Student: The target is a LysM peptidoglycan-binding domain-containing protein from Aedoeadaptatus acetigenes, possibly just one domain of it: MGTTVPKSMETYQVREEYCVKPGDTLWSIASSYANEGDDLRLMIHRMVEANGLKDDCTLKPGETIYVVLEERELRSN

The starting antibody Fv is: VH: QVQLQESGPGLVKPSQTLSLTCTVSGGSISDDDYDYSWIRQPPGKGLEWIGVIFPSGAAMYSPSLKSRVSISWDTSKNQFSLKLSSVTPADTAVYYCARTDEELGNFPLAYWGQGTMVTVSS VL: QSALTQPPSVSGTPGQSVTISCAGANNDVVGLNYVSWYQQLPGTAPKLMIYKVSNRPSGIPDRFSGSKSGNTASLTISGLQAEDEADYYCASTDTREGLVFGTGTKLTVL

Predicted starting complex, target first:
Amino acid sequence: MGTTVPKSMETYQVREEYCVKPGDTLWSIASSYANEGDDLRLMIHRMVEANGLKDDCTLKPGETIYVVLEERELRSN
Amino acid sequence: QVQLQESGPGLVKPSQTLSLTCTVSGGSISDDDYDYSWIRQPPGKGLEWIGVIFPSGAAMYSPSLKSRVSISWDTSKNQFSLKLSSVTPADTAVYYCARTDEELGNFPLAYWGQGTMVTVSS
Amino acid sequence: QSALTQPPSVSGTPGQSVTISCAGANNDVVGLNYVSWYQQLPGTAPKLMIYKVSNRPSGIPDRFSGSKSGNTASLTISGLQAEDEADYYCASTDTREGLVFGTGTKLTVL
Repeated sequence: MGTTVPKSMETYQVREEYCVKPGDTLWSIASSYANEGDDLRLMIHRMVEANGLKDDCTLKPGETIYVVLEERELRSN
Repeated sequence: QVQLQESGPGLVKPSQTLSLTCTVSGGSISDDDYDYSWIRQPPGKGLEWIGVIFPSGAAMYSPSLKSRVSISWDTSKNQFSLKLSSVTPADTAVYYCARTDEELGNFPLAYWGQGTMVTVSS
Repeated sequence: QSALTQPPSVSGTPGQSVTISCAGANNDVVGLNYVSWYQQLPGTAPKLMIYKVSNRPSGIPDRFSGSKSGNTASLTISGLQAEDEADYYCASTDTREGLVFGTGTKLTVL
């Protein structure tokens, strides 16, 4: 959780496309993108929102979903 | 202050559907900052997470219960509910509803209801 | 079904420190996820004591502390008091199971 970003650093969200594989869960997909210290709950929450997932959050193998990632970049003028 | 309160029948017969409601006061169930969960605890045993519902109304469930469980919300009443089908005596437990906060990370359950005992028996 | 193993019981005398462990069976449970700890007094709902491995919610005494090393998290209670006698559960996430609780530890204050 990026509360300690240096003053010259900014964070922003990017979406990456992911093709669902058999056996995938939102937990496993988020974990495959997570870095040490990332908040898996927050990643899953963002994926649910970005993909408009409804009902039981069922994933269909072969479908493409967005994974929402937080990137850091040095601030520029 | 947010408060959560479980309600529903205390006795359910085998093969029926267990249905519980959690009433949320002091906050909105549709607030994007929070997720709500159901947890159960069989008598004398440990805690078991059942599932979570997100502000959108989408839910995720424990794989062991997924085939029998649904969680849904009614924003007009600021409530969310649990339905567990085809119950057996093994589903006898205290059932809790709980809320996470976005800032706490990785699903810490910051607020709990008092729990309601559900017995599955003929 | 839970992959988080805790000792079934621990005991201590008032004023001692005790440590309760929470061990994941593999890297999918504890290594990437924050751990939380819950205290459950008899007949009551669980109460969040520690989140994000080592943070205390407002109102939790600083004698409760948490840490993690590798695939094992620990709850340490220093200055043990009689009212600390309770069941304690860790929790984290598993890539296949979702949110998981530890097996639970009964703390007895002698």

Where do they meet?

Tutor: At helices bearing Trp27, Leu40, Arg41, Ile44 and His45, and loops bearing Asp39, Asp55 and Asp56. Residues marked VH or VL are the antibody's, numbered sequentially along each chain; unmarked ones are the target's. Every structure and binding effect here is predicted, and none is measured. Each design is compared with the reference, the best so far.

Student: Do VH Phe54→Ile and VH Met60→Trp, in CDR-H2, weaken the interaction?

Tutor: Yes, the predicted interaction weakens. In the reference, VH Phe54 rests on Ile44, His45 and Val48, and VH Met60 on Leu26, Trp27 and Cys57. The variant has no reliable pose. Losing an aromatic face or replacing a flexible chain with a bulky ring could each spoil the fit.

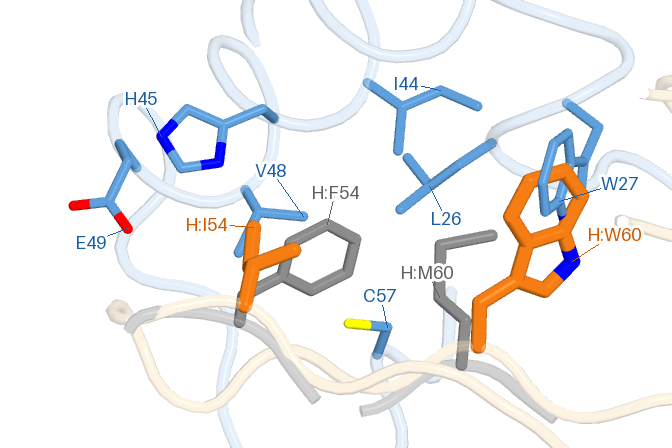
VH Phe54→Ile and VH Met60→Trp overlaid on the earlier pose near Trp27 and His45, with old side chains gray, new ones orange and target residues blue. Dashes in these pictures mark polar contacts in a single prediction; only those that persist from model to model count as bonds in the text.

Student: Do VH Asp32→Ser and VL Thr93→Ile leave affinity intact?

Tutor: Predicted affinity actually increases, making this the reference. In CDR-H1, serine gives up a backbone hydrogen bond to His45 but removes a negative charge near Glu49. In CDR-L3, isoleucine offers Trp27 a more hydrophobic neighbour. Either could help. Elsewhere, the VH Asp33 backbone bonds to Arg41, VH Lys66 forms a salt bridge with Asp56, and VL Tyr34 settles against Leu40.

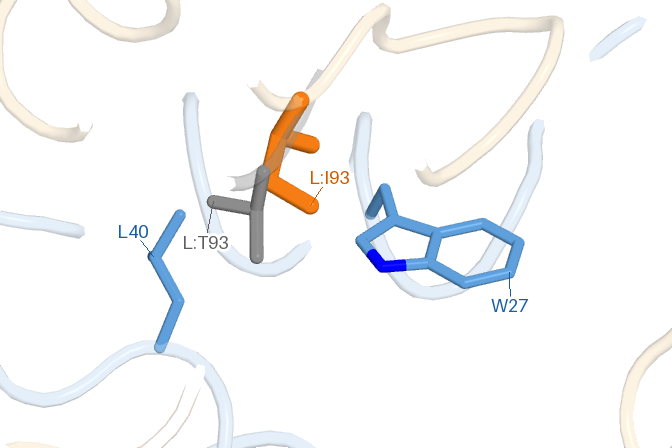
VL Thr93→Ile beside Trp27 and Leu40.

Student: Is VH Gly105→Lys, in CDR-H3, favourable or unfavourable?

Tutor: Favourable, by prediction, and it is carried forward. Glycine only grazes Asp39, whereas lysine lies against it. The added surface and opposite charge probably suit this acidic loop, though no salt bridge appears.

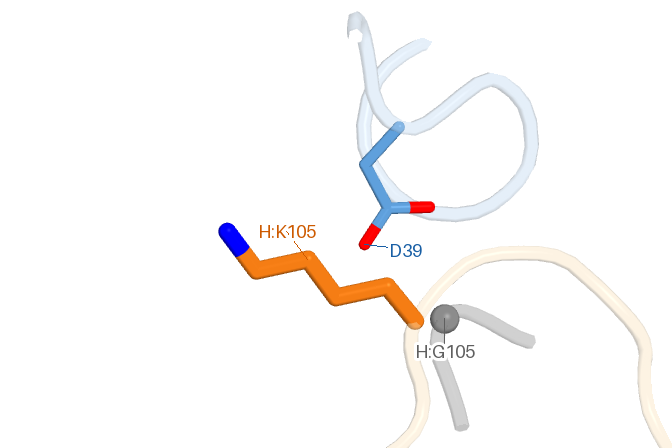
VH Gly105→Lys beside Asp39.

Student: Is the VL Asp94→Met variant predicted to bind more strongly?

Tutor: No, it is predicted to bind far more weakly. Both residues hardly reach Trp27, and VH Ala58 loses contact with Lys54. That explains little of so large a drop; perhaps aspartate helps shape CDR-L3.

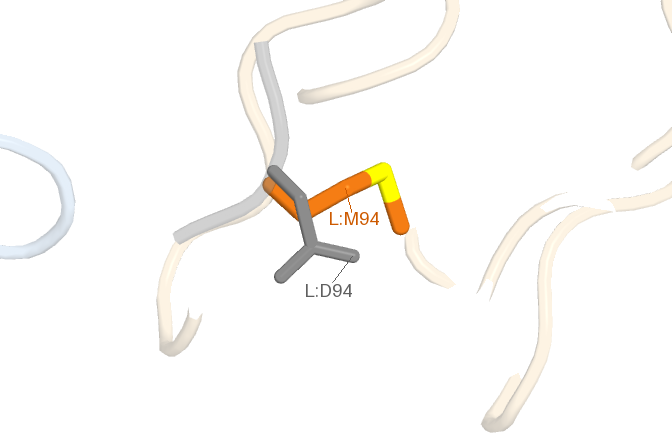
VL Asp94→Met, with no target residue near enough to draw.

Student: Is VL Ile93→Ala likely to gain or lose affinity?

Tutor: It is expected to lose a great deal. In the reference, isoleucine nestles against Trp27 and Leu40; with alanine, no dependable pose emerges. A methyl group is probably too short for a space that branched threonine and isoleucine can both occupy.

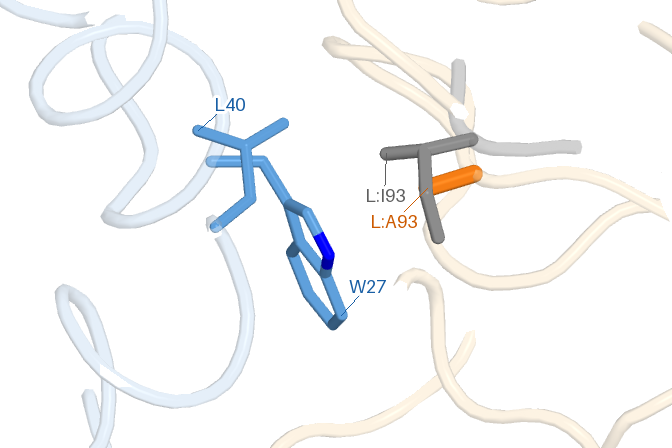
VL Ile93→Ala beside Trp27 and Leu40.

Student: Do VL Asn33→Leu and VL Thr95→Asp weaken the interaction?

Tutor: Yes, severely in the prediction. VL Asn33, in CDR-L1, only brushes Glu36, while VL Thr95 lies against Ser28 and bonds through its backbone to Thr25. The variant's placement is uncertain. A charge at that close contact may be costly, but the leucine could also be responsible.

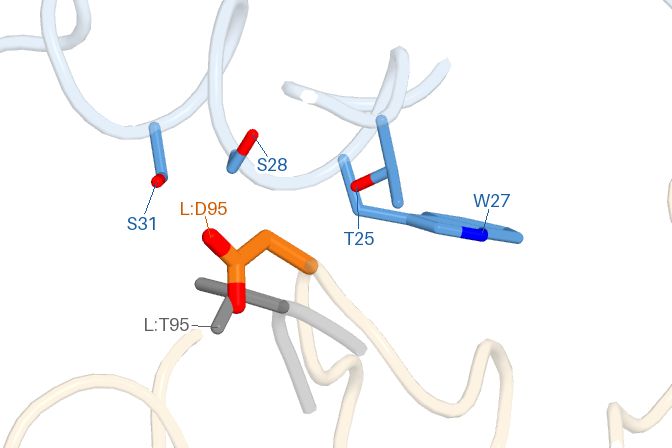
VL Thr95→Asp overlaid on the earlier pose near Thr25, Trp27 and Ser28.

Student: Does VH Asn106→Leu leave affinity intact?

Tutor: No, predicted affinity drops. This CDR-H3 asparagine hydrogen-bonds to the Leu40 backbone and, through its own backbone, to Asp39. Leucine keeps neither bond and merely skims Arg41, and the VH Lys66 salt bridge with Asp56 disappears. The spot seems to need a polar side chain.

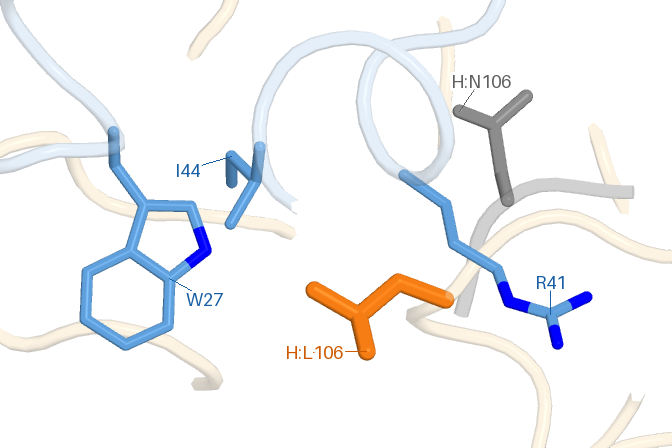
VH Asn106→Leu near Trp27, Arg41 and Ile44, with the old binder laid onto the new pose.

Student: Is VH Phe107→Leu favourable or unfavourable?

Tutor: Unfavourable, as modelled. The ring spans Trp27, Leu40, Arg41 and Ile44, while leucine reaches only Trp27 and Arg41. VH Ala58, VH Lys66 and VH Asn106 also lose interactions, suggesting that the ring helps seat the wider interface.

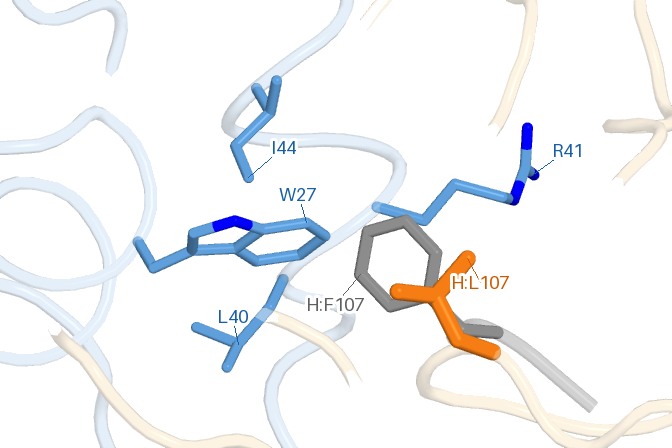
VH Phe107→Leu among Trp27, Leu40, Arg41 and Ile44.

Student: Does the variant with VH Tyr34→Pro and VL Gly98→Gln bind more strongly?

Tutor: No, predicted binding is much weaker. The original residues only graze Arg41 and Trp27, respectively, yet the variant finds no convincing pose. Contacts do not explain this. Adding a rigid proline or removing a flexible glycine might distort a loop.

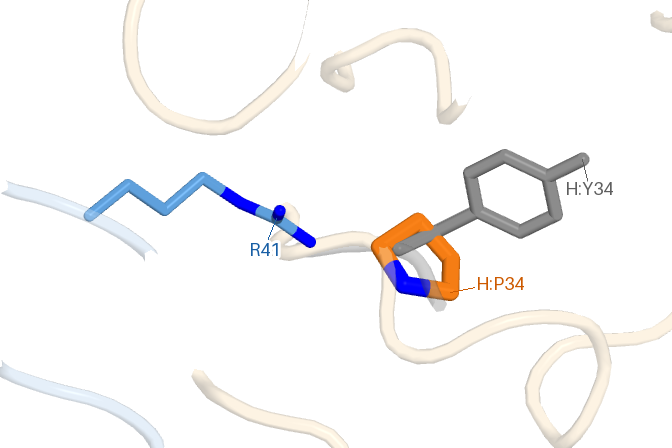
VH Tyr34→Pro overlaid on the earlier pose near Arg41.

Student: Are VH Glu102→Asp and VL Leu99→Ile likely to gain or lose affinity?

Tutor: A gain is predicted, so both enter the reference. In CDR-H3, glutamate has no stable contact, while the shorter aspartate just reaches the oppositely charged Arg41. In CDR-L3, isoleucine turns a glancing contact with Trp27 into proper packing. Both may contribute, and their effects cannot be separated.

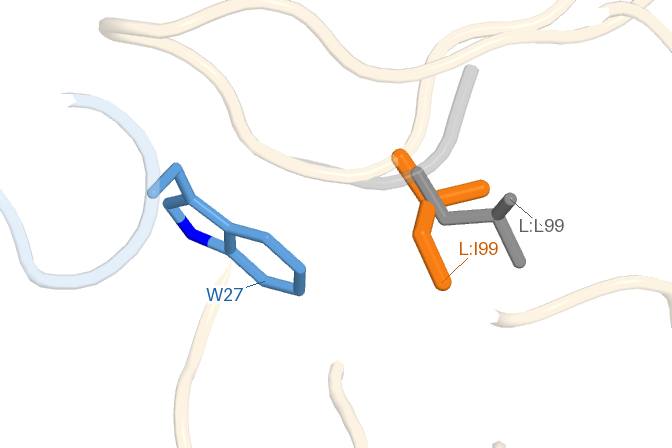
VL Leu99→Ile beside Trp27.

Student: Does VH Ala59→Thr weaken the interaction?

Tutor: No, the predicted interaction is essentially unaffected, and alanine stays. Both residues make a backbone-to-backbone hydrogen bond with Asp55. Threonine adds another bond to that backbone, but VH Ala58 leaves Lys54, which may offset it.

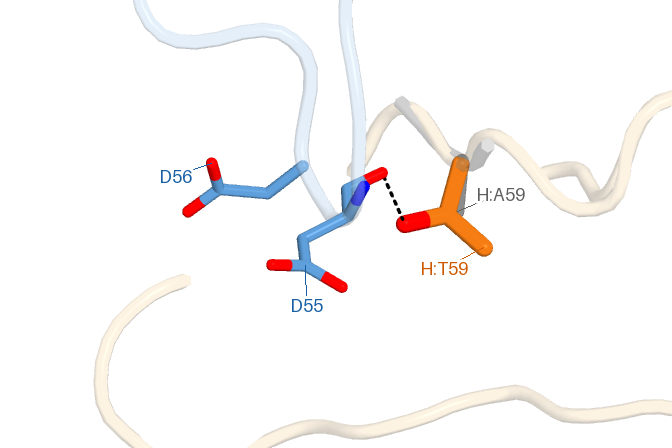
VH Ala59→Thr beside Asp55 and Asp56.

Student: Do VH Met60→Val and VH Asn106→Val leave affinity intact?

Tutor: No, computed affinity falls sharply. VH Val60 keeps Trp27 and Cys57 but no longer reaches Leu26. VH Val106 loses the bonds to Asp39 and Leu40, as leucine does. Shorter reach and lost polarity plausibly both cost something.

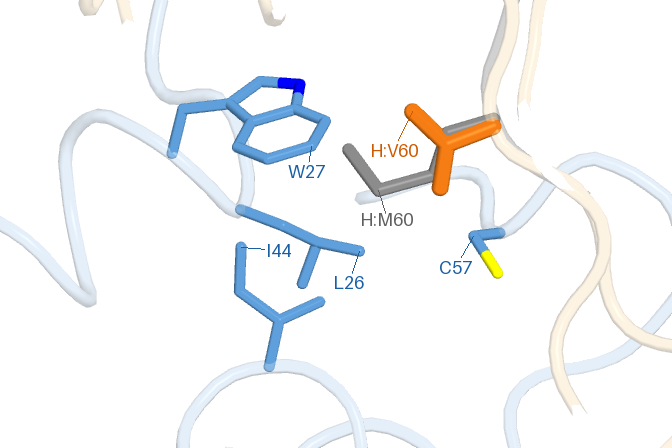
VH Met60→Val among Leu26, Trp27, Ile44 and Cys57.

Student: Are VH Asp35→Ser and VL Tyr34→Phe favourable or unfavourable?

Tutor: Strongly unfavourable in the model. In CDR-H1, serine forfeits aspartate's salt bridge with Arg41 and hydrogen bond to His45. In CDR-L1, phenylalanine lacks the hydroxyl to bond to the Asp38 backbone, and its ring leaves Leu40. The pose shifts, suggesting that one or both original residues help position the antibody.

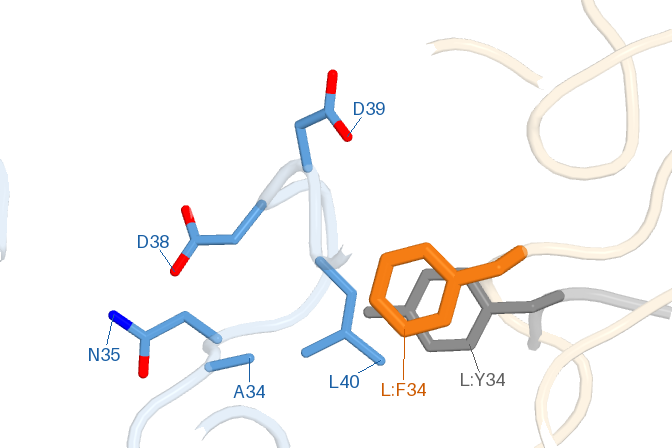
VL Tyr34→Phe near Asp38, Asp39 and Leu40.

Student: Is the VL Gly31→Asn variant predicted to bind more strongly?

Tutor: No, predicted binding is comparable, and the reference stands. Neither residue holds a lasting contact from this CDR-L1 position. Neighbouring VL Val30 comes away from Ser31, apparently at little cost.

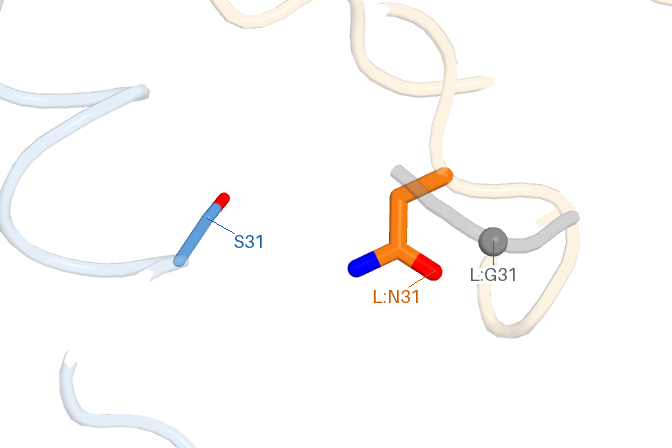
VL Gly31→Asn near Ser31.

Student: Is VH Thr100→Ile likely to gain or lose affinity?

Tutor: It is expected to gain, and becomes the reference. Both residues only skim Arg41, and VH Asn106 stops packing against Asp39 while keeping its hydrogen bonds. The contacts offer no explanation; isoleucine might support CDR-H3 from within.

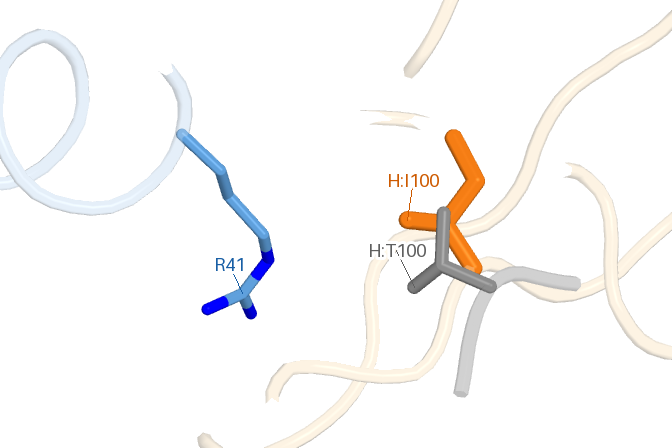
VH Thr100→Ile near Arg41.

Student: Which design is best overall?

Tutor: That one, with a confidently modelled interface and predicted binding far better than at the start. It carries VH Asp32→Ser, VH Thr100→Ile, VH Glu102→Asp, VH Gly105→Lys, VL Thr93→Ile and VL Leu99→Ile: VH: QVQLQESGPGLVKPSQTLSLTCTVSGGSISDSDYDYSWIRQPPGKGLEWIGVIFPSGAAMYSPSLKSRVSISWDTSKNQFSLKLSSVTPADTAVYYCARIDDELKNFPLAYWGQGTMVTVSS VL: QSALTQPPSVSGTPGQSVTISCAGANNDVVGLNYVSWYQQLPGTAPKLMIYKVSNRPSGIPDRFSGSKSGNTASLTISGLQAEDEADYYCASIDTREGIVFGTGTKLTVL

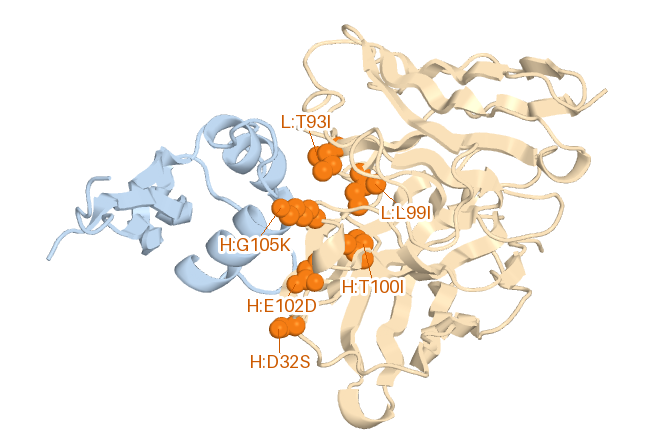
The final complex, with the target pale blue, the binder pale orange and side chains that differ from the start as orange spheres.

Student: What does this target want from a binder?

Tutor: The predictions favour well-fitted hydrophobic groups around Trp27 and Leu40: an aromatic ring at VH 107 and a branched side chain at VL 93. On the polar side, they favour asparagine at VH 106 for the Leu40 backbone and lysine at VH 105 beside Asp39.

Paired changes give less certain support for VH Phe54 on the His45 helix, flexible VH Met60 reaching Leu26, acidic VH Asp35 facing Arg41, VL Tyr34 with its hydroxyl, neutral VH Ser32 and VL Thr95, and VL Ile99 beside Trp27.

The predictions argue against shrinking the core side chains or trading hydrogen-bonding groups for hydrophobic ones. They also urge care with residues that scarcely meet the target, since they favour keeping VL Asp94 and adopting VH Ile100 for reasons the contacts do not reveal.